Our target is the transcription elongation factor GreB, from Enterobacterales.

Target sequence: MFKKLLTDDEFSRFQFFLALNPDYGEVIPETGGLRKVRWVSGGKGKRAGVRVIYFHQVKHYEIRLLLIYRKGIKDDLSPQEKAMLRLLNTRW

Starting minibinder: EKIIPFTINVLFIKSNEDGTFDILIISVEFDKTDKGAKEVKEIPYYYKYKDGKIIPQGKEDNEEYKKIALEMVKDIKEFKKKQ

In silico complex, binder last:
Amino acid sequence: MFKKLLTDDEFSRFQFFLALNPDYGEVIPETGGLRKVRWVSGGKGKRAGVRVIYFHQVKHYEIRLLLIYRKGIKDDLSPQEKAMLRLLNTRW
Amino acid sequence: EKIIPFTINVLFIKSNEDGTFDILIISVEFDKTDKGAKEVKEIPYYYKYKDGKIIPQGKEDNEEYKKIALEMVKDIKEFKKKQ
């Protein structure tokens, strides 16, 4: 999970948006509550957005960003990817 | 108006060819109100896994994050064995 897909400013704006709207992303079935959200940064132009996979830990007022990738490269997570992400998220 | 602290943790893990891992956990703390959010601080925690140990690479360390990093490395190694 890397930040190279967004500038520092774009990533900061995404973080602020998610802090204010932690449940905005769609729950992904069979992942233990992981969410996905599409984020389009940079207002004008024909840029593909990014997809972010995250978990909102309501009891601790916390979000964990687990994966970010450019939309269009991948439509859905594979069963193996879901299993890995679910496993890593259980360590928090 | 209430101020509610809120944290976003960003996790980066890289598996190296020599069997080591590089881990970065960025803890970004915000104060939330009904009018918005304000970033309070951002703390990067850099770690390296080598020879069964998690070694802090920067000036910041957190024992909970060190433990989490170790557990995640173990999970990744086990997952790879089953591929």

Every structure and every verdict on binding here was computed, not measured.

## Mutant 1: Q83->H

We begin with Q83->H, which left predicted binding essentially unchanged. This residue ended the binder chain, and both glutamine and histidine only grazed target Q80, so there was probably little to gain or lose. Elsewhere, binder L24 picked up a contact with target F2, to no evident benefit. The starting design remained our template, the best design so far and the one to beat.

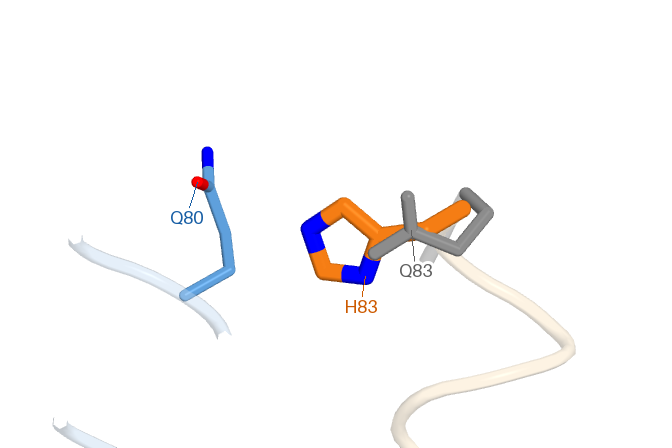
Q83->H beside target Q80, with the old binder laid onto the new pose, the old side chain in gray, the new in orange and the target residue in blue. These views use one predicted model apiece and draw its polar contacts as dashes; the text follows the consensus of the predictions, so the two can differ.

## Mutant 2: F6->L and M72->D

Together, F6->L and M72->D reduced predicted binding. On the binder's first strand, F6 had nestled among target A19, H56, Y61, E62 and I63. On its helix, M72 had rested against target L88, R91 and W92. The mutant could not be placed reliably on GreB. Removing a ring and putting a charge in greasy surroundings could each have hurt, and we kept neither change.

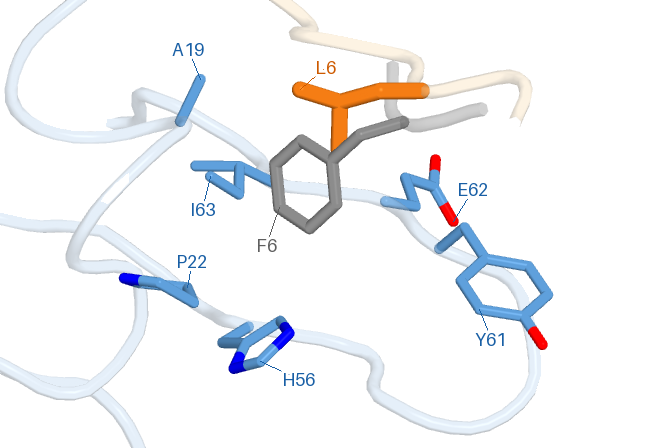
F6->L with target A19, P22, H56, Y61, E62 and I63.

## Mutant 3: E71->D

With E71->D, predicted binding was about the same. Glutamate and the shorter aspartate both leaned from the binder's helix onto target R91, suggesting that the length of this acid mattered little. The template kept E71.

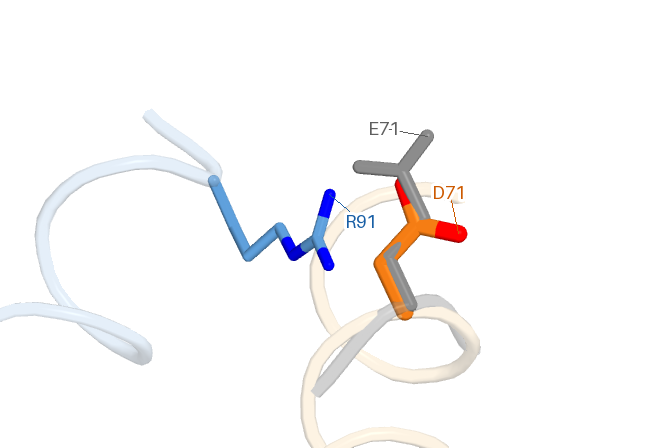
E71->D next to target R91.

## Mutant 4: P5->K and E39->L

Next came P5->K with E39->L, and predicted binding was greatly improved. On the binder's third strand, E39 had hardly reached target F16, whereas leucine settled against the ring, a natural partner for a hydrophobic side chain. Binder position 5 only brushed target Y61 before and after, though removing a proline may have let the first strand adopt a more regular shape. We can't divide the credit between the changes. The gain came even though binder M72 lost touch with target W92, and this mutant became the template.

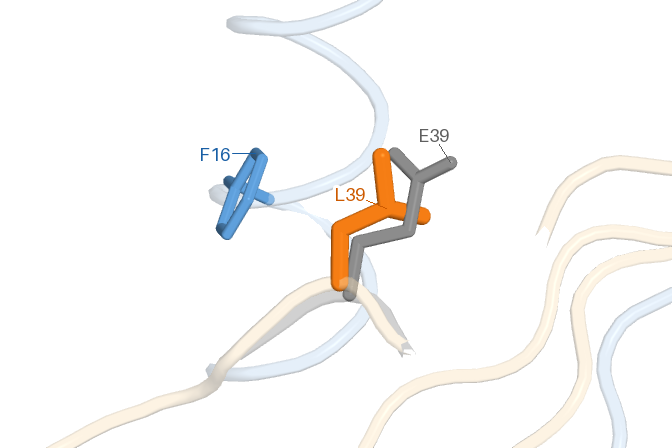
E39->L next to target F16.

## Mutant 5: K5->S and I68->V

K5->S and I68->V made predicted binding much weaker. Serine, like lysine, only skimmed target Y61. On the binder's helix, I68 had touched target R91 and W92, but valine reached only W92. Binder I25 and Y65 also parted from W92, and M72 from R91, although binder D75 gained packing against that arginine. The shorter side chain may have loosened this cluster, but K5->S could have contributed too. The template stood.

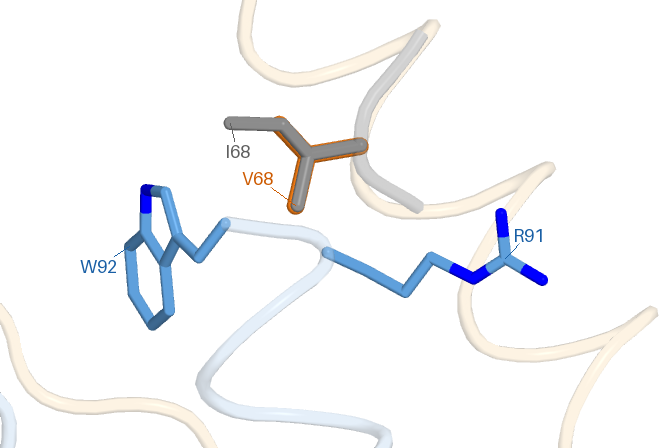
Binder I68->V with target R91 and W92.

## Mutant 6: I23->R

The single change I23->R sharply reduced predicted binding. I23, on the binder's second strand, had no consistent contact with the target, yet the mutant gave no trustworthy complex. Lost contacts at that position can't explain this; perhaps the isoleucine supported the binder's own fold in a way a long, charged arginine could not. We kept I23.

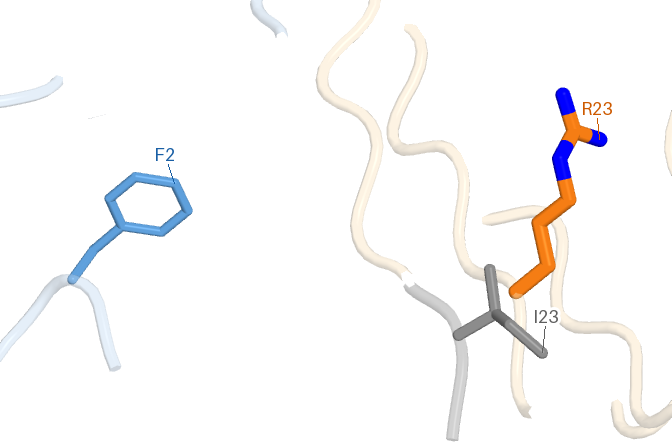
I23->R with target F2.

## Mutant 7: L24->F and K32->Q

Predicted binding was far weaker with L24->F and K32->Q, both on the second strand. L24 had lacked a steady partner, and phenylalanine reached target M1. Glutamine preserved the lysine's hydrogen bond to the backbone of target A19 and added a contact with target L20. So the contacts don't explain the loss, a reminder that touching more of the target need not help. Both changes were dropped.

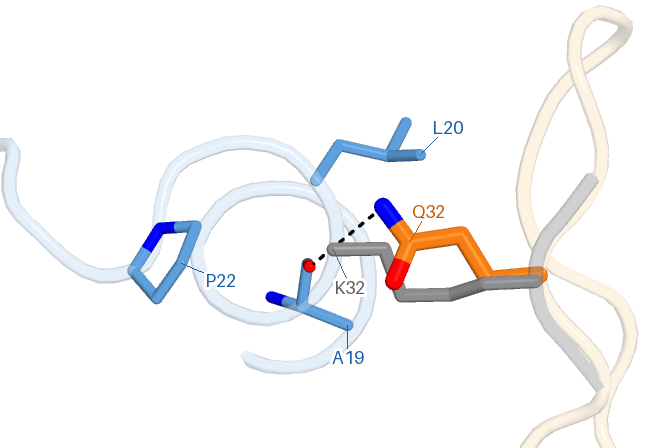
K32->Q with target A19, L20 and P22.

## Mutant 8: N9->S

N9->S weakened predicted binding. Here the binder's first strand paired with a target strand: N9 made backbone hydrogen bonds with target I63 and L65, hydrogen-bonded to E62 and touched W92. Serine retained all of these, and binder M72 even regained target W92. Asparagine may simply have fitted the space better, but the contacts gave no clear reason. N9 stayed.

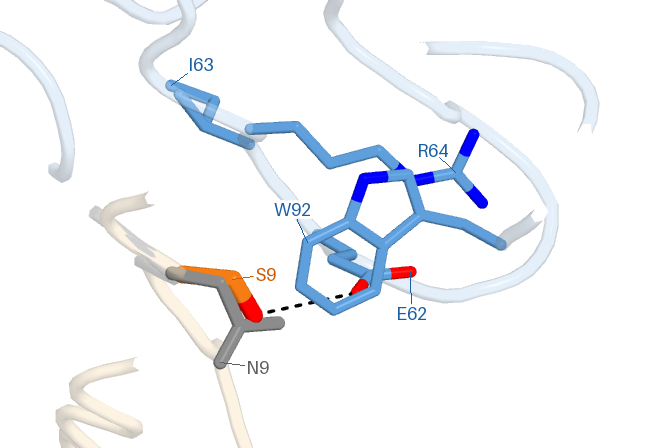
N9->S with target E62, I63, R64 and W92.

## Mutant 9: K14->R and K32->M

Combining K14->R with K32->M greatly reduced predicted binding. On the first strand, K14 had only a glancing contact with target F2, while binder K32 had bonded to the backbone of target A19. A methionine side chain cannot donate that hydrogen bond, which offers one possible explanation. However, the mutant's placement was uncertain, and the arginine was not tested alone. The template held.

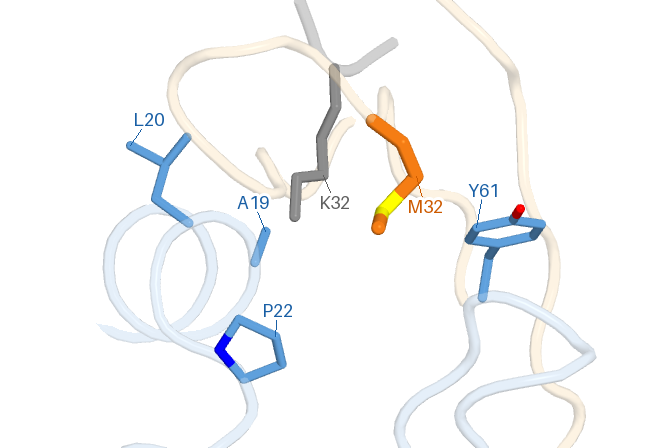
K32->M laid onto the earlier design's pose, with target A19, L20, P22 and Y61.

## Mutant 10: F6->W and F79->H

With F6->W and F79->H, predicted binding was much weaker. In the template, F6 sat among target A19, P22, Y61 and I63, and F79, late in the binder's helix, lay against target A83 and M84. No dependable bound arrangement emerged for the mutant. Tryptophan may have been too bulky for its site, or histidine too polar for its hydrophobic neighbours. We retained both phenylalanines.

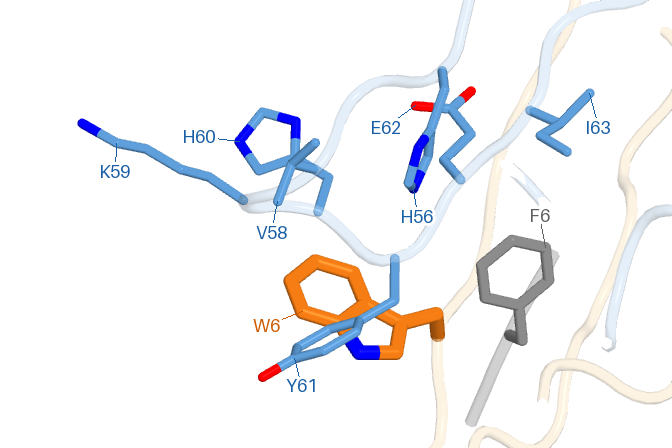
F6->W laid onto the earlier design's pose, with target H56, V58, K59, H60, Y61, E62 and I63.

## Mutant 11: I25->M and M72->L

The pair I25->M and M72->L reduced predicted binding. Position 25, on the binder's second strand, still met target W92, and position 72 still met target L88 and R91. What disappeared was the contact between binder Y65 and target W92. Both changes preserved hydrophobic character, so shape may have mattered around that tryptophan as well. Neither was carried forward.

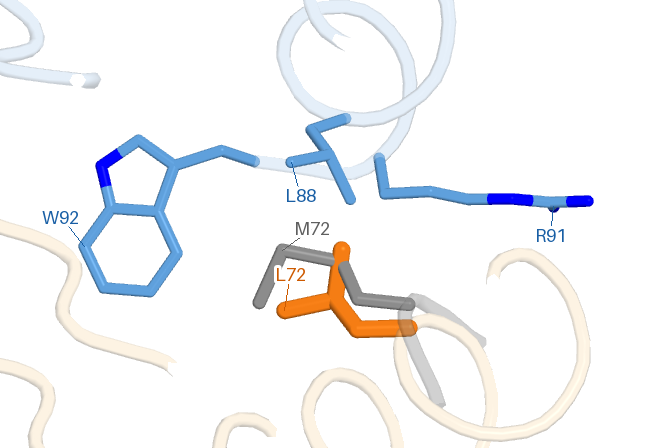
M72->L with target L88, R91 and W92.

## Mutant 12: K59->E

K59->E improved predicted binding. This position lay in a binder loop, and neither residue made lasting contact with GreB. Binder M72 regained target W92, but that had also happened with N9->S, so it was hardly a full explanation. Reversing the charge may have suited the positively charged target at a distance, or helped the binder's own fold. This mutant became the template, carrying K5, L39 and E59.

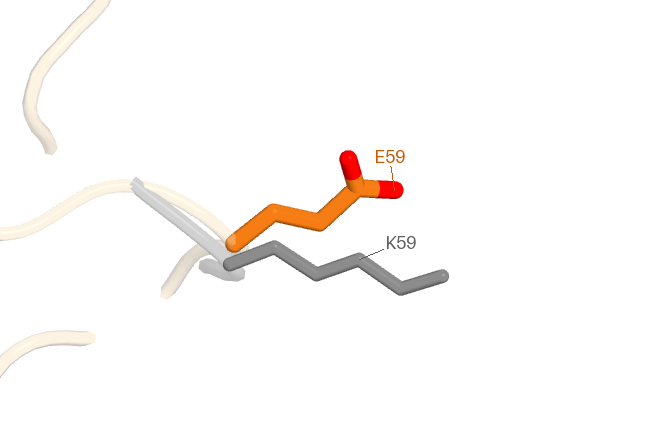
K59->E, with no target residue near enough to be drawn.

## Mutant 13: M72->W

After M72->W, predicted binding was far weaker. The flexible methionine had fitted against target L88, R91 and W92, whereas the tryptophan mutant could not be positioned with any certainty. Because this change came alone, we can assign the loss to it, probably because a large, rigid ring crowded the space between the binder's helix and the target. The template kept M72.

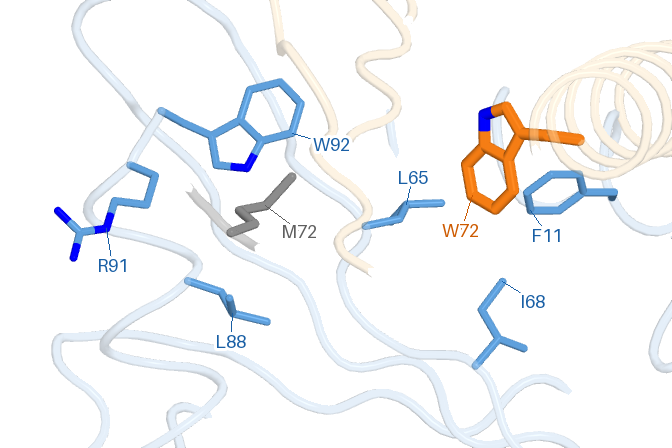
M72->W laid onto the earlier design's pose, with target F11, L65, I68, L88, R91 and W92.

## Mutant 14: K32->L and A37->M

K32->L with A37->M strongly reduced predicted binding. On the third strand, A37 had touched target L20, and methionine spread onto F16 and A19 as well. But leucine at binder position 32 lost both the hydrogen bond and the packing with target A19, and binder M72 slipped off target W92. We kept the template.

Notice that glutamine, methionine and leucine at position 32 all accompanied large losses. That suggests lysine was valuable, though each had a companion change, and the hydrogen bond can't be the whole story, since glutamine preserved it.

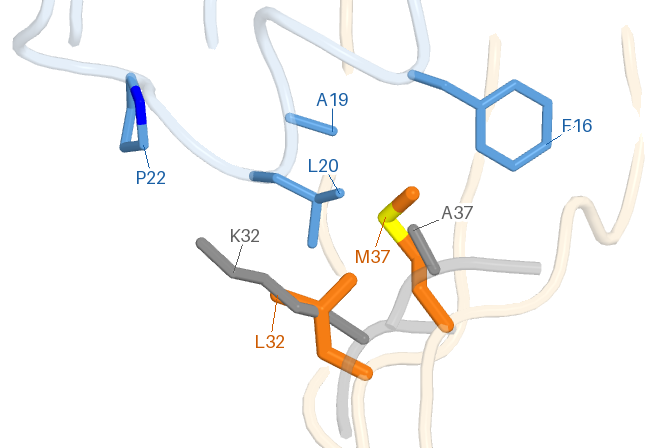
A37->M and K32->L with target F16, A19, L20 and P22.

## Mutant 15: F6->L and D75->E

Predicted binding was weaker with F6->L and D75->E. Leucine still reached target A19 and I63, but no longer P22 or Y61. On the binder's helix, glutamate maintained the salt bridge to target R91, while lying against that arginine instead of target L87. Binder I25 and Y65 also lost target W92, and binder I68 lost R91. Either the smaller side chain at 6 or the longer acid at 75 could have been responsible, and neither was adopted.

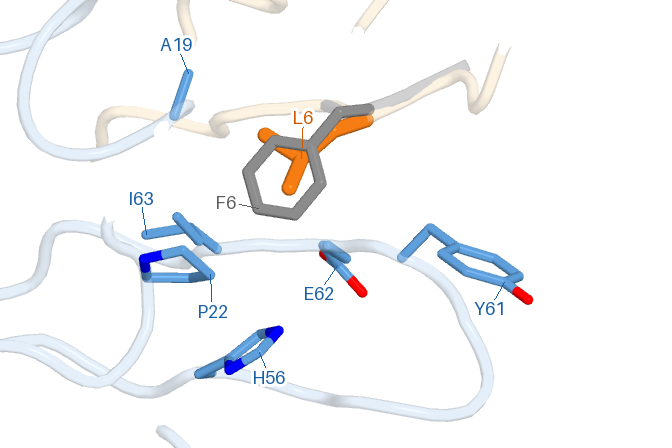
F6->L among target A19, P22, H56, Y61, E62 and I63.

## Mutant 16: I76->V

I76->V made predicted binding much weaker. From the binder's helix, isoleucine had spanned target M84 and L88, while valine reached only M84. Farther along the interface, binder Y65 lost target W92 and binder I68 lost target R91. Removing just one carbon seems to have disturbed how the helix sat against GreB. I76 stayed in the template.

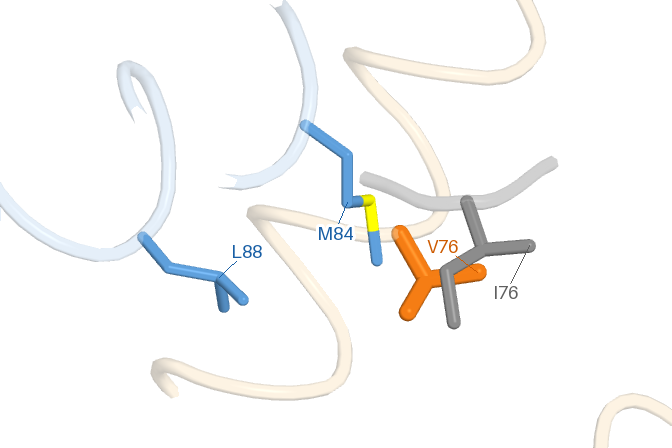
I76->V with target M84 and L88.

## Mutant 17: V10->S

With V10->S, predicted binding was stronger. On the first strand, valine had touched target F11 and L65, and serine kept only L65. Binder L11 also lost target W92, while binder L24 gained target F2. The smaller residue may have let the sheet settle differently, but these contacts don't clearly explain the gain. We kept the change.

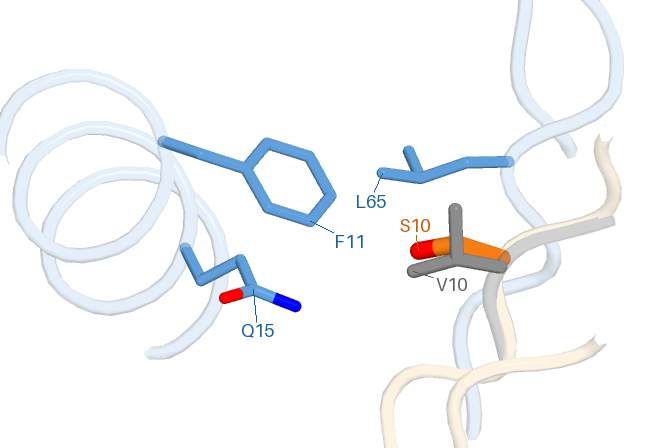
V10->S with target F11, Q15 and L65.

## What GreB wants from a binder

That last mutant was the best overall. It carried P5->K, V10->S, E39->L and K59->E, and its predicted binding was much stronger than the starting design's, with a confidently modelled interface.

Final sequence: EKIIKFTINSLFIKSNEDGTFDILIISVEFDKTDKGAKLVKEIPYYYKYKDGKIIPQGEEDNEEYKKIALEMVKDIKEFKKKQ

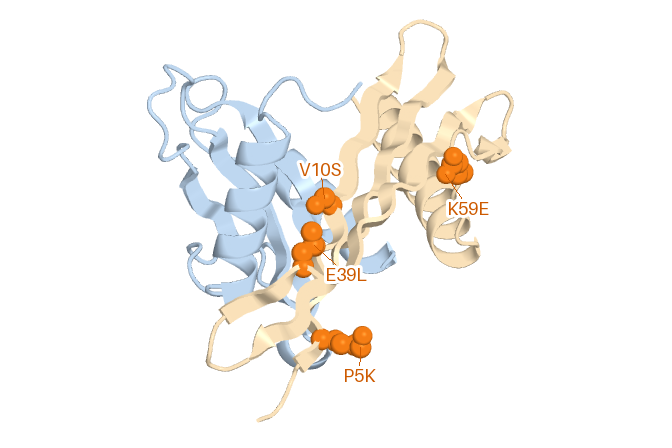
The whole final complex, with the target in pale blue, the binder in pale orange and the side chains that differ from the start as orange spheres.

So what should we take home? First, the predictions favored a binder strand whose positions 7, 9 and 11 paired through the backbone with target Y61, I63 and L65. Asparagine did better than serine at binder position 9, and serine better than valine at 10. Phenylalanine appeared to suit position 6, although its replacements were never tested alone.

Second, they favored hydrophobic cover for the target helix around F16, A19 and L20, supplied by binder F30, A37 and L39, with binder K32 bonding to the target backbone. The benefit of L39 was seen only together with K5.

Third, they favored a closely fitted binder helix: Y65 and I68 against target W92, a flexible methionine at 72, isoleucine at 76 and F79 against target M84, and D75 forming a salt bridge with target R91. Away from the contacts, they preferred glutamate to lysine at binder position 59.

As for what to avoid in the binder, the clearest predicted penalties came from arginine at 23, tryptophan at 72 and trimming 76 to valine. At those last two positions, being hydrophobic was not enough, and the side chain apparently needed the right size as well.